# Mutating a minibinder against a DUF255 domain-containing protein

The target is a DUF255 domain-containing protein from Gammaproteobacteria.

Target sequence: MPEEVANAREQGKQGILIMFEMDECPFCHRMKQTVLNQPEVQAYFREHFINIPIDIEGDVEMVDFQGRTTTMKDFAVKQYRVRATPVFAFFDTNGRYIRRARYTGATRDKEEFLLLGRYVVEKAYLKEPFARYKRRMRQRDR

Starting minibinder: DEDEFEQFFEEYKAFFEQALEEYREDFPGDLSEFLEDFRERMRYDFREFFGRDYEEYFYRVWRELMRLA

Structure prediction before any mutation:
């Protein structure tokens, strides 16, 4: 993860997005097929974030945000308490977890996922929960 | 299919429990905004998964989740 933090800074991005997933995950498949495959979503998230998939069942070695060696499974389950997938977790350009922006489950559609990205980019998590932000933004766009 | 429903219910219960725990830690206070938002998300997911007959499954699961809150 420290390398990914450095890459985010180098590329002028807002941070890192981790998608915690697993192979047998219906909502992960729905998210990939209905939201993450859309060009508008890809363009927005590539512009603002380094995007990382992590297999919550994986025994693959990785380096955590503190520079310590762990497995993908231990990173997801022990460090970030992932119990259901997908989970979308955001980190700033200092590698700090933006816990208020954590999103569990698939989004309704691409518009909700784009709102989640904007919520982080605008640092709106400092002011209100995503549920309130989302409702306010949908009312504004009417 | 009841087996398909039970699998879907266990996954949705896990989503709810995890999301509720996180919300309470970050935004102490009234849960009404969280519950309204989660209910809307859940309705959409159930409609997508079960089709136009989704409401029976939706209300069954919502009643169970409200016992957890």
């Amino acid at each position: 993860m420290p390398e990914e933090v450095a890459n985010a800074r180098e590329q002028g991005k807002q941070g890192i997005l981790i998608m915690f997933e697993m192979d047998e995950c219906p909502f992960c498949h729905r998210m990939k097929q209905t939201v993450l495959n859309q060009p508008e979503v890809q363009a927005y998230f590539r512009e603002h974030f380094i995007n990382i998939p992590i297999d919550i069942e994986g025994d693959v070695e990785m380096v955590d945000f503190q520079g310590r060696t762990t497995t993908m499974k231990d990173f997801a389950v022990k460090q970030y308490r992932v119990r259901a997938t997908p989970v979308f977790a955001f980190f700033d350009t200092n590698g700090r977890y933006i816990r208020r922006a954590r999103y569990t489950g698939a989004t309704r559609d691409k518009e909700e996922f784009l709102l989640l990205g904007r919520y982080v980019v605008e640092k709106a998590y400092l002011k209100e929960p995503f549920a309130r932000y989302k409702r306010r933004m949908r009312q504004r766009d009417r | 299919d009841e087996d398909e429903f039970e699998q879907f219910f266990e996954e949705y219960k896990a989503f709810f429990e995890q999301a509720l725990e996180e919300y309470r830690e970050d935004f102490p206070g009234d849960l009404s905004e969280f519950l309204e938002d989660f209910r809307e998300r859940m309705r959409y997911d159930f409609r997508e998964f079960f089709g136009r007959d989704y409401e029976e499954y939706f209300y069954r699961v919502w009643r169970e989740l409200m016992r957890l809150a």

All structures and binding effects here are computed rather than measured, with a model scoring each interface.

## 1. A14->L

Mutating the binder's first helix with A14->L leaves predicted binding about the same. Alanine only grazes target A84, and the larger leucine merely brushes target R83 and A84. The extra bulk apparently finds little to fill, and the starting design remains the running best.

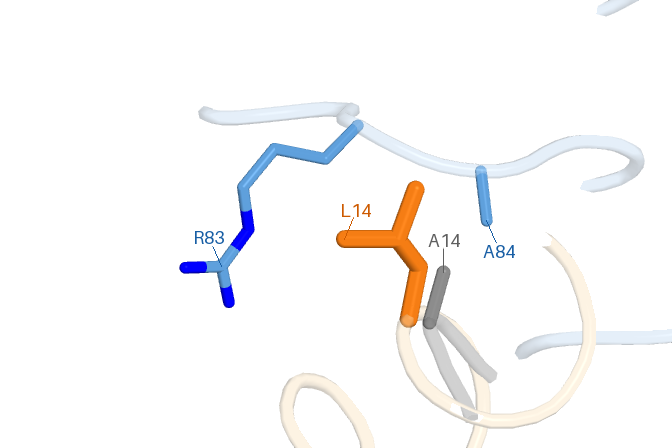
A14->L beside target R83 and A84, with the old side chain gray, the new one orange and target residues blue. In every panel, a dashed line is a polar contact in that particular model; a bond that most other predictions lack is treated as absent in the text.

## 2. E21->L

With E21->L, also in the first helix, the candidate is level with the running best by the score. Glutamate forms a salt bridge with target R83, whereas leucine makes no lasting contact. That bridge seems dispensable, as exposed ion pairs often are. Glutamate stays.

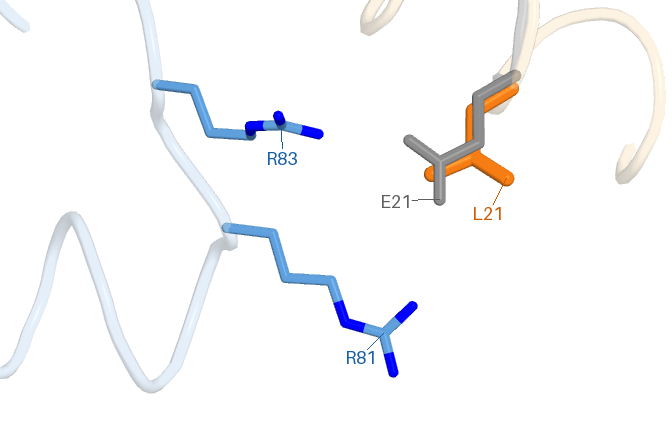
E21->L with target R81 and R83.

## 3. E22->H and Y44->D

Pairing E22->H in the first helix with Y44->D in the second yields neither a better nor a poorer predicted binder. Histidine still rests against target R102 but replaces the salt bridge to it with hydrogen bonds to target R81 and R102. Aspartate trades tyrosine's packing and backbone hydrogen bond at target R108 for a salt bridge. The two effects cannot be separated, and neither mutation is kept.

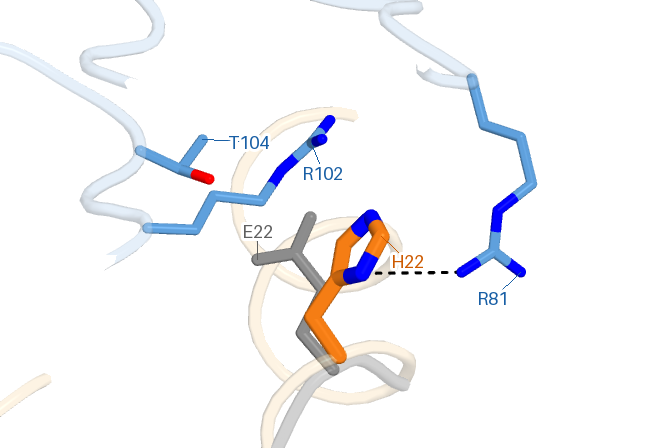
E22->H with target R81, R102 and T104.

## 4. D45->E

D45->E, in the second helix, is expected to bind about as well as the running best. Both acids lie against target F27 and pair with target R30, so the site appears to accept either length. The mutation is not adopted.

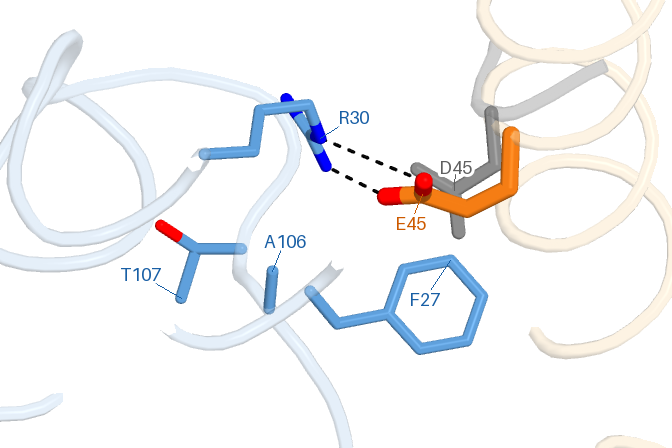
D45->E with target F27, R30, A106 and T107.

## 5. Q18->R

The first-helix mutation Q18->R gives a poorer predicted binder. Glutamine hydrogen-bonds to target T104 and to the backbone of target R83 and A84, while the arginine candidate cannot be placed reliably. A long, positive side chain plausibly fits badly among the target's nearby arginines. Glutamine is retained.

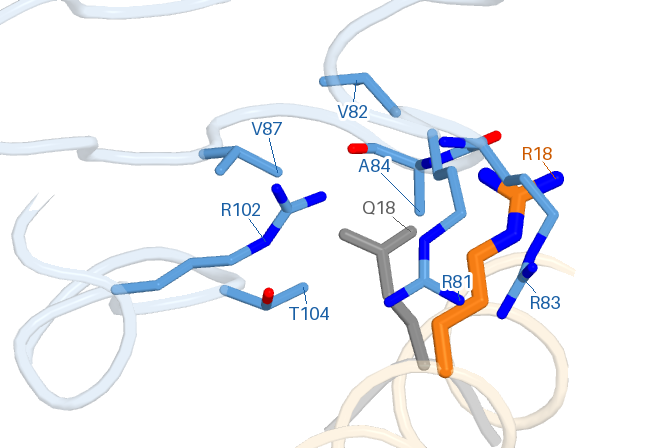
Q18->R, laid onto the earlier design's pose, with target R81, R83, A84, R102 and T104.

## 6. E33->D

Shortening an acid in the second helix with E33->D makes no real difference to the score. Aspartate loses glutamate's packing against target R132 but preserves the salt bridges to target R132 and R135. Charge may matter more than reach here. The running best stands.

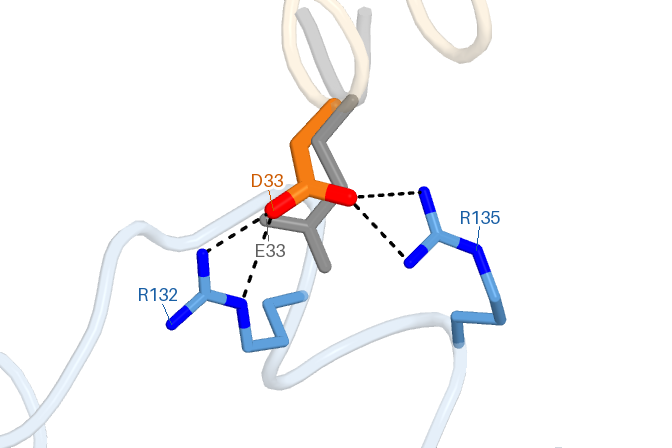
E33->D with target R132 and R135.

## 7. A14->E

A14->E is predicted to bind much as the running best does. Glutamate replaces alanine's faint contact with target A84 by a salt bridge to target R83, while binder Q18 loses its hydrogen bond to the backbone of target A84. A new ion pair need not bring a net gain, and alanine stays.

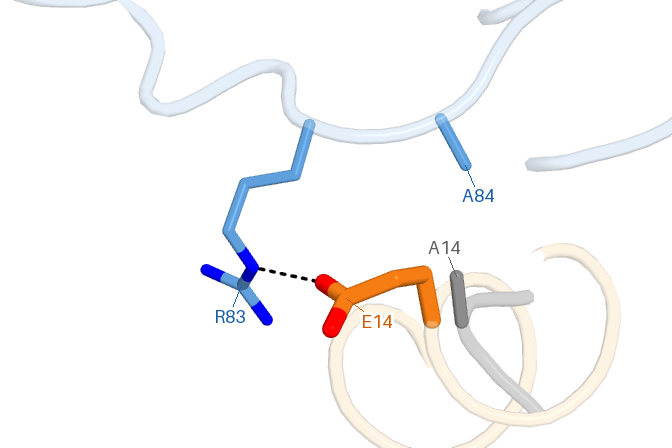
A14->E with target R83 and A84.

## 8. E22->K and R41->H

The candidate carrying E22->K and R41->H is expected to be a far weaker binder, and its placement is uncertain. In the running best, binder E22 pairs with target R102. Binder R41, in the second helix, lies against target Y103 and hydrogen-bonds to it and to the backbone of target T104. Lysine could repel R102, and histidine may be too short for arginine's bonds, but neither can be blamed alone. Both are discarded.

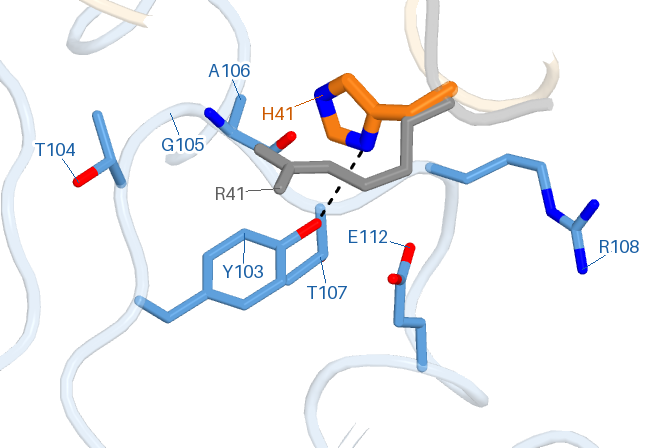
R41->H with target Y103, T104, G105, R108 and E112.

## 9. E21->F

Predicted binding holds steady with E21->F. The salt bridge to target R83 disappears, and the ring only skims target R81. As with leucine, a hydrophobic side chain seems to find no useful surface here, so it is not carried forward.

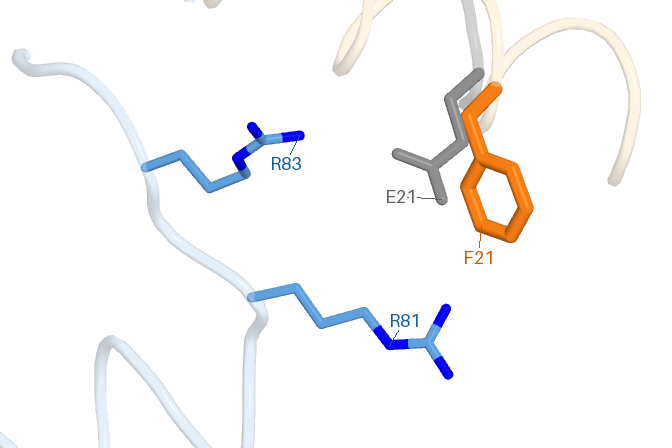
E21->F with target R81 and R83.

## 10. A14->S

A14->S ties with the running best by the score. Serine lightly touches target R83 and A84, little more than alanine does. Binder Q18 exchanges its hydrogen bonds for one to the backbone of target R81. With leucine, glutamate and serine all neutral, position 14 looks peripheral and remains alanine.

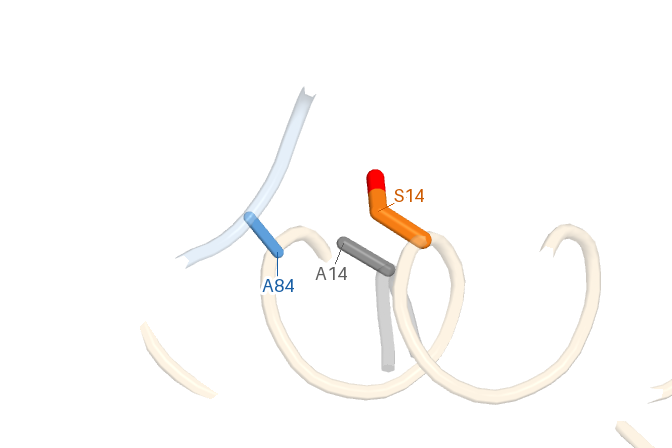
A14->S with target A84.

## 11. F8->I and Y12->E

Together, F8->I and Y12->E in the first helix produce a better predicted binder. Both original rings lean on target F27. Their replacements keep that contact, and isoleucine also reaches target P26. Binder Q7 now meets target P26, and binder F49 meets target P26 and F27, although binder Q18 loses its earlier hydrogen bonds.

Removing two bulky rings may let the helices settle more closely around this hydrophobic patch. The credit belongs to the pair, which becomes part of the new running best.

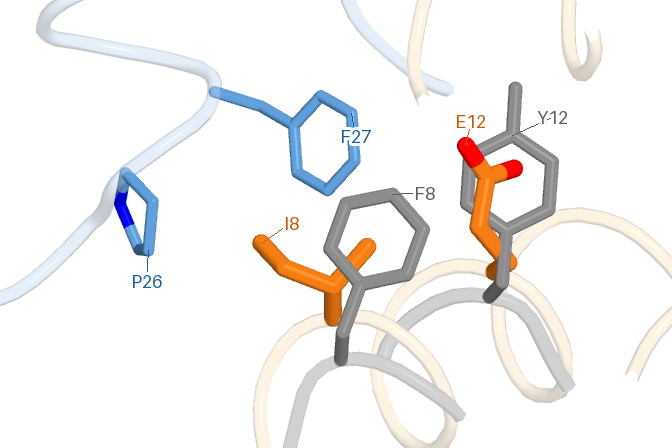
F8->I and Y12->E with target P26 and F27.

## 12. D37->N

With D37->N in the second helix, the candidate is predicted to bind far more weakly, and no reliable arrangement emerges. Aspartate sits against target A131 and forms a salt bridge with target K134, despite the like-charged target E112 nearby. Asparagine is nearly the same size but neutral, which suggests that the charge is what counts. Aspartate stays.

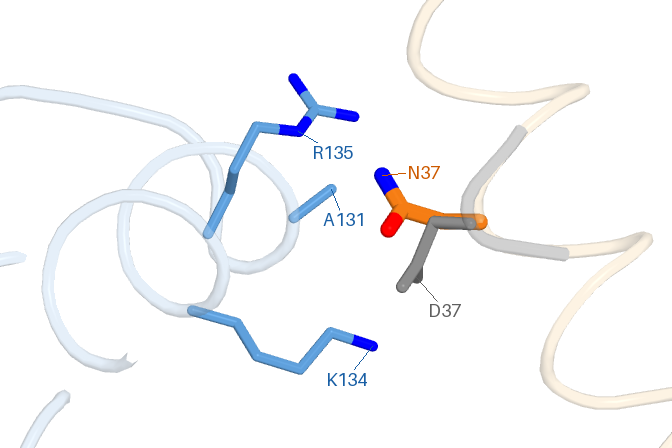
D37->N with target A131, K134 and R135.

## 13. Y44->F

Y44->F is superior by the score. In the running best, tyrosine lies against target R108 without the hydrogen bond it made at the start. Phenylalanine contacts both target R30 and R108, while binder E33 loses its bridge to target R135. Dropping a hydroxyl with no target partner may help the ring nestle between the arginines. The mutation joins the running best.

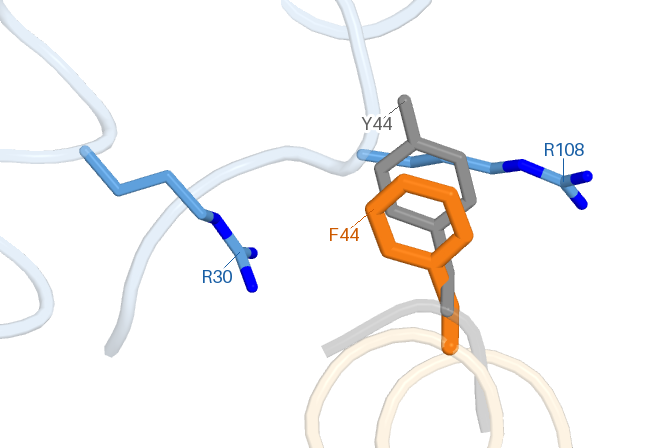
Y44->F with target R30 and R108.

## 14. F27->D

Introducing F27->D in the loop between the binder's helices makes a much poorer predicted binder, with no dependable position on the target. The binder's phenylalanine fits against target R100, E128 and P129. Aspartate removes that broad nonpolar surface and would put a negative charge near E128, and either effect could explain the loss. The ring is retained.

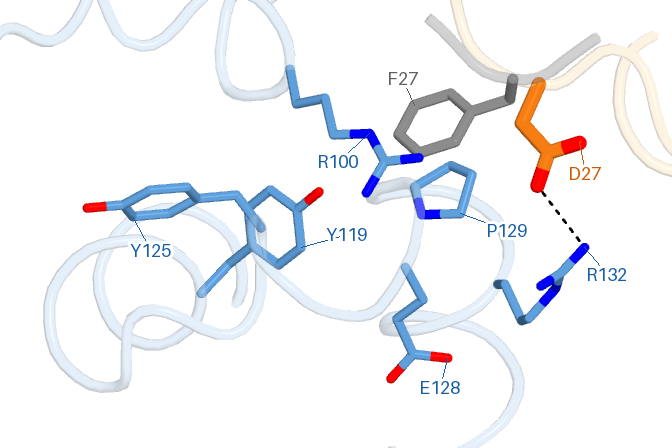
Binder F27->D with target R100, Y119, Y125, E128, P129 and R132.

## 15. E22->L

The E22->L candidate is expected to be a much stronger binder. Glutamate's salt bridge to target R102 gives way to leucine packing against target R99 and R102, and binder E11 gains contact with target A84. Arginine has a hydrocarbon stalk as well as a charged tip, and covering two such side chains may be worth more than one exposed ion pair. This candidate becomes the running best.

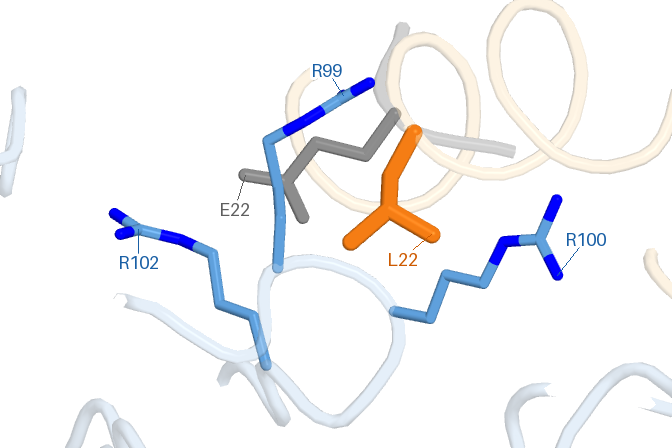
E22->L with target R99, R100 and R102.

## 16. R41->Q

R41->Q is far inferior by the score. Arginine's hydrogen bonds to target Y103 and the T104 backbone vanish, and the binder adopts a different pose. There, glutamine hydrogen-bonds to target R100 and rests against target R100 and P129. The shift suggests that arginine helps fix the binder's orientation, and the mutation is rejected.

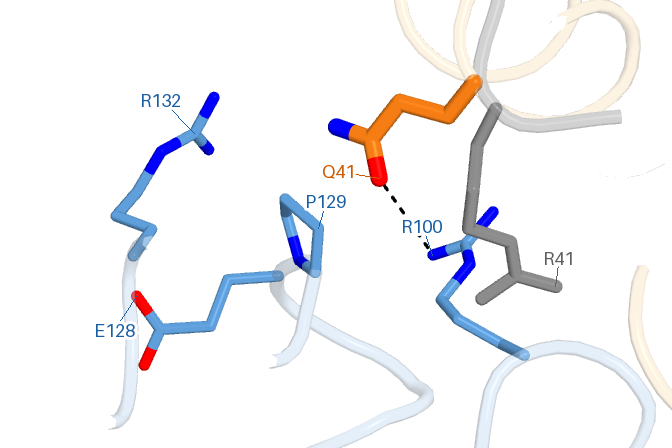
R41->Q, with the old binder laid onto the new pose, near target R100, E128, P129 and R132.

## 17. R41->V

R41->V is predicted to bind far more weakly, and the model cannot settle on a placement. Valine's side chain is short and cannot donate arginine's hydrogen bonds to target Y103 and T104. Together with the glutamine result, this points to a need for arginine's reach and charged, hydrogen-bonding tip. Arginine stays.

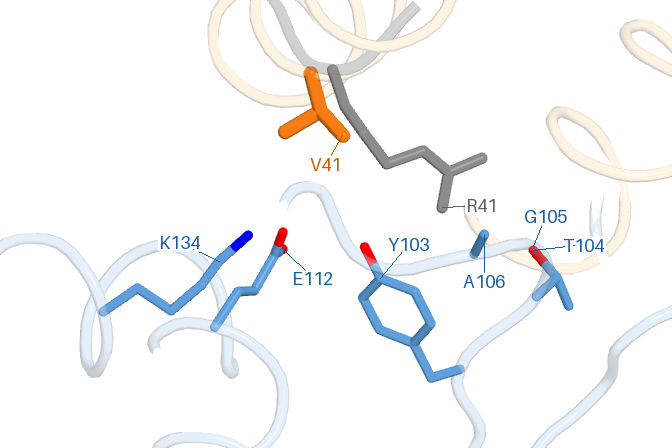
R41->V, laid onto the earlier design's pose, with target Y103, T104, G105, E112 and K134.

## 18. Q18->N

Trimming one methylene with Q18->N gives a much poorer predicted binder. In the running best, glutamine hydrogen-bonds to target R102 and the backbone of target R81, and lies against target R83. Asparagine keeps both bonds but loses the R83 contact. Length may matter, though this small difference does not fully explain so large a drop. Glutamine is kept.

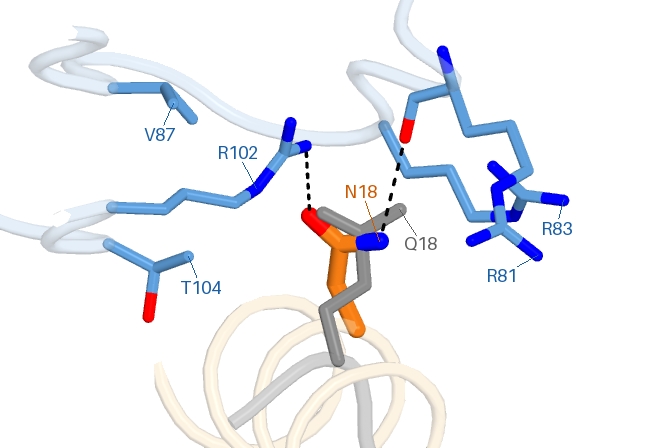
Q18->N with target R81, R83, V87, R102 and T104.

## What the predictions favor

The overall best is candidate 15, carrying F8->I, Y12->E, Y44->F and E22->L. It has a confidently modelled interface and is predicted to bind far more tightly than the starting design.

Final sequence: DEDEFEQIFEEEKAFFEQALELYREDFPGDLSEFLEDFRERMRFDFREFFGRDYEEYFYRVWRELMRLA

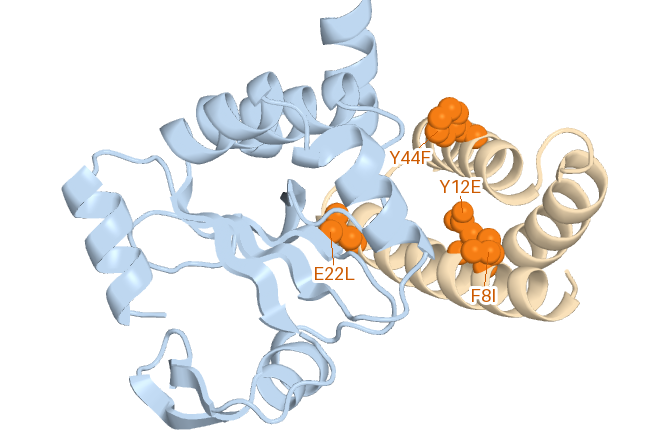
The final complex, with the target pale blue, the binder pale orange and side chains that differ from the start shown as orange spheres.

Against this arginine-rich surface, the predictions favor nonpolar packing supported by a few specific polar contacts. Binder L22 covers target R99 and R102, and binder F44 meets target R30 and R108. The binder's loop residue F27 supplies a ring against target R100, E128 and P129. Around target P26 and F27, binder I8 and E12 are favored as a pair over the original aromatics. Binder F15 also makes broad contact, though it is untested.

The polar positions that appear to carry the interface are binder R41, reaching target Y103 and T104, binder D37, offering a negative charge to target K134, and binder Q18, which outperforms both a shorter amide and a longer base. Binder positions 14 and 21 tolerate varied chemistry without gain, and either acid serves at 33 and 45.

The predictions argue against shortening R41, neutralizing D37, resizing Q18 or replacing the loop phenylalanine with an acid. They also caution against assuming that every target arginine needs an acidic partner, since the largest gain comes from exchanging a salt bridge for hydrophobic contact.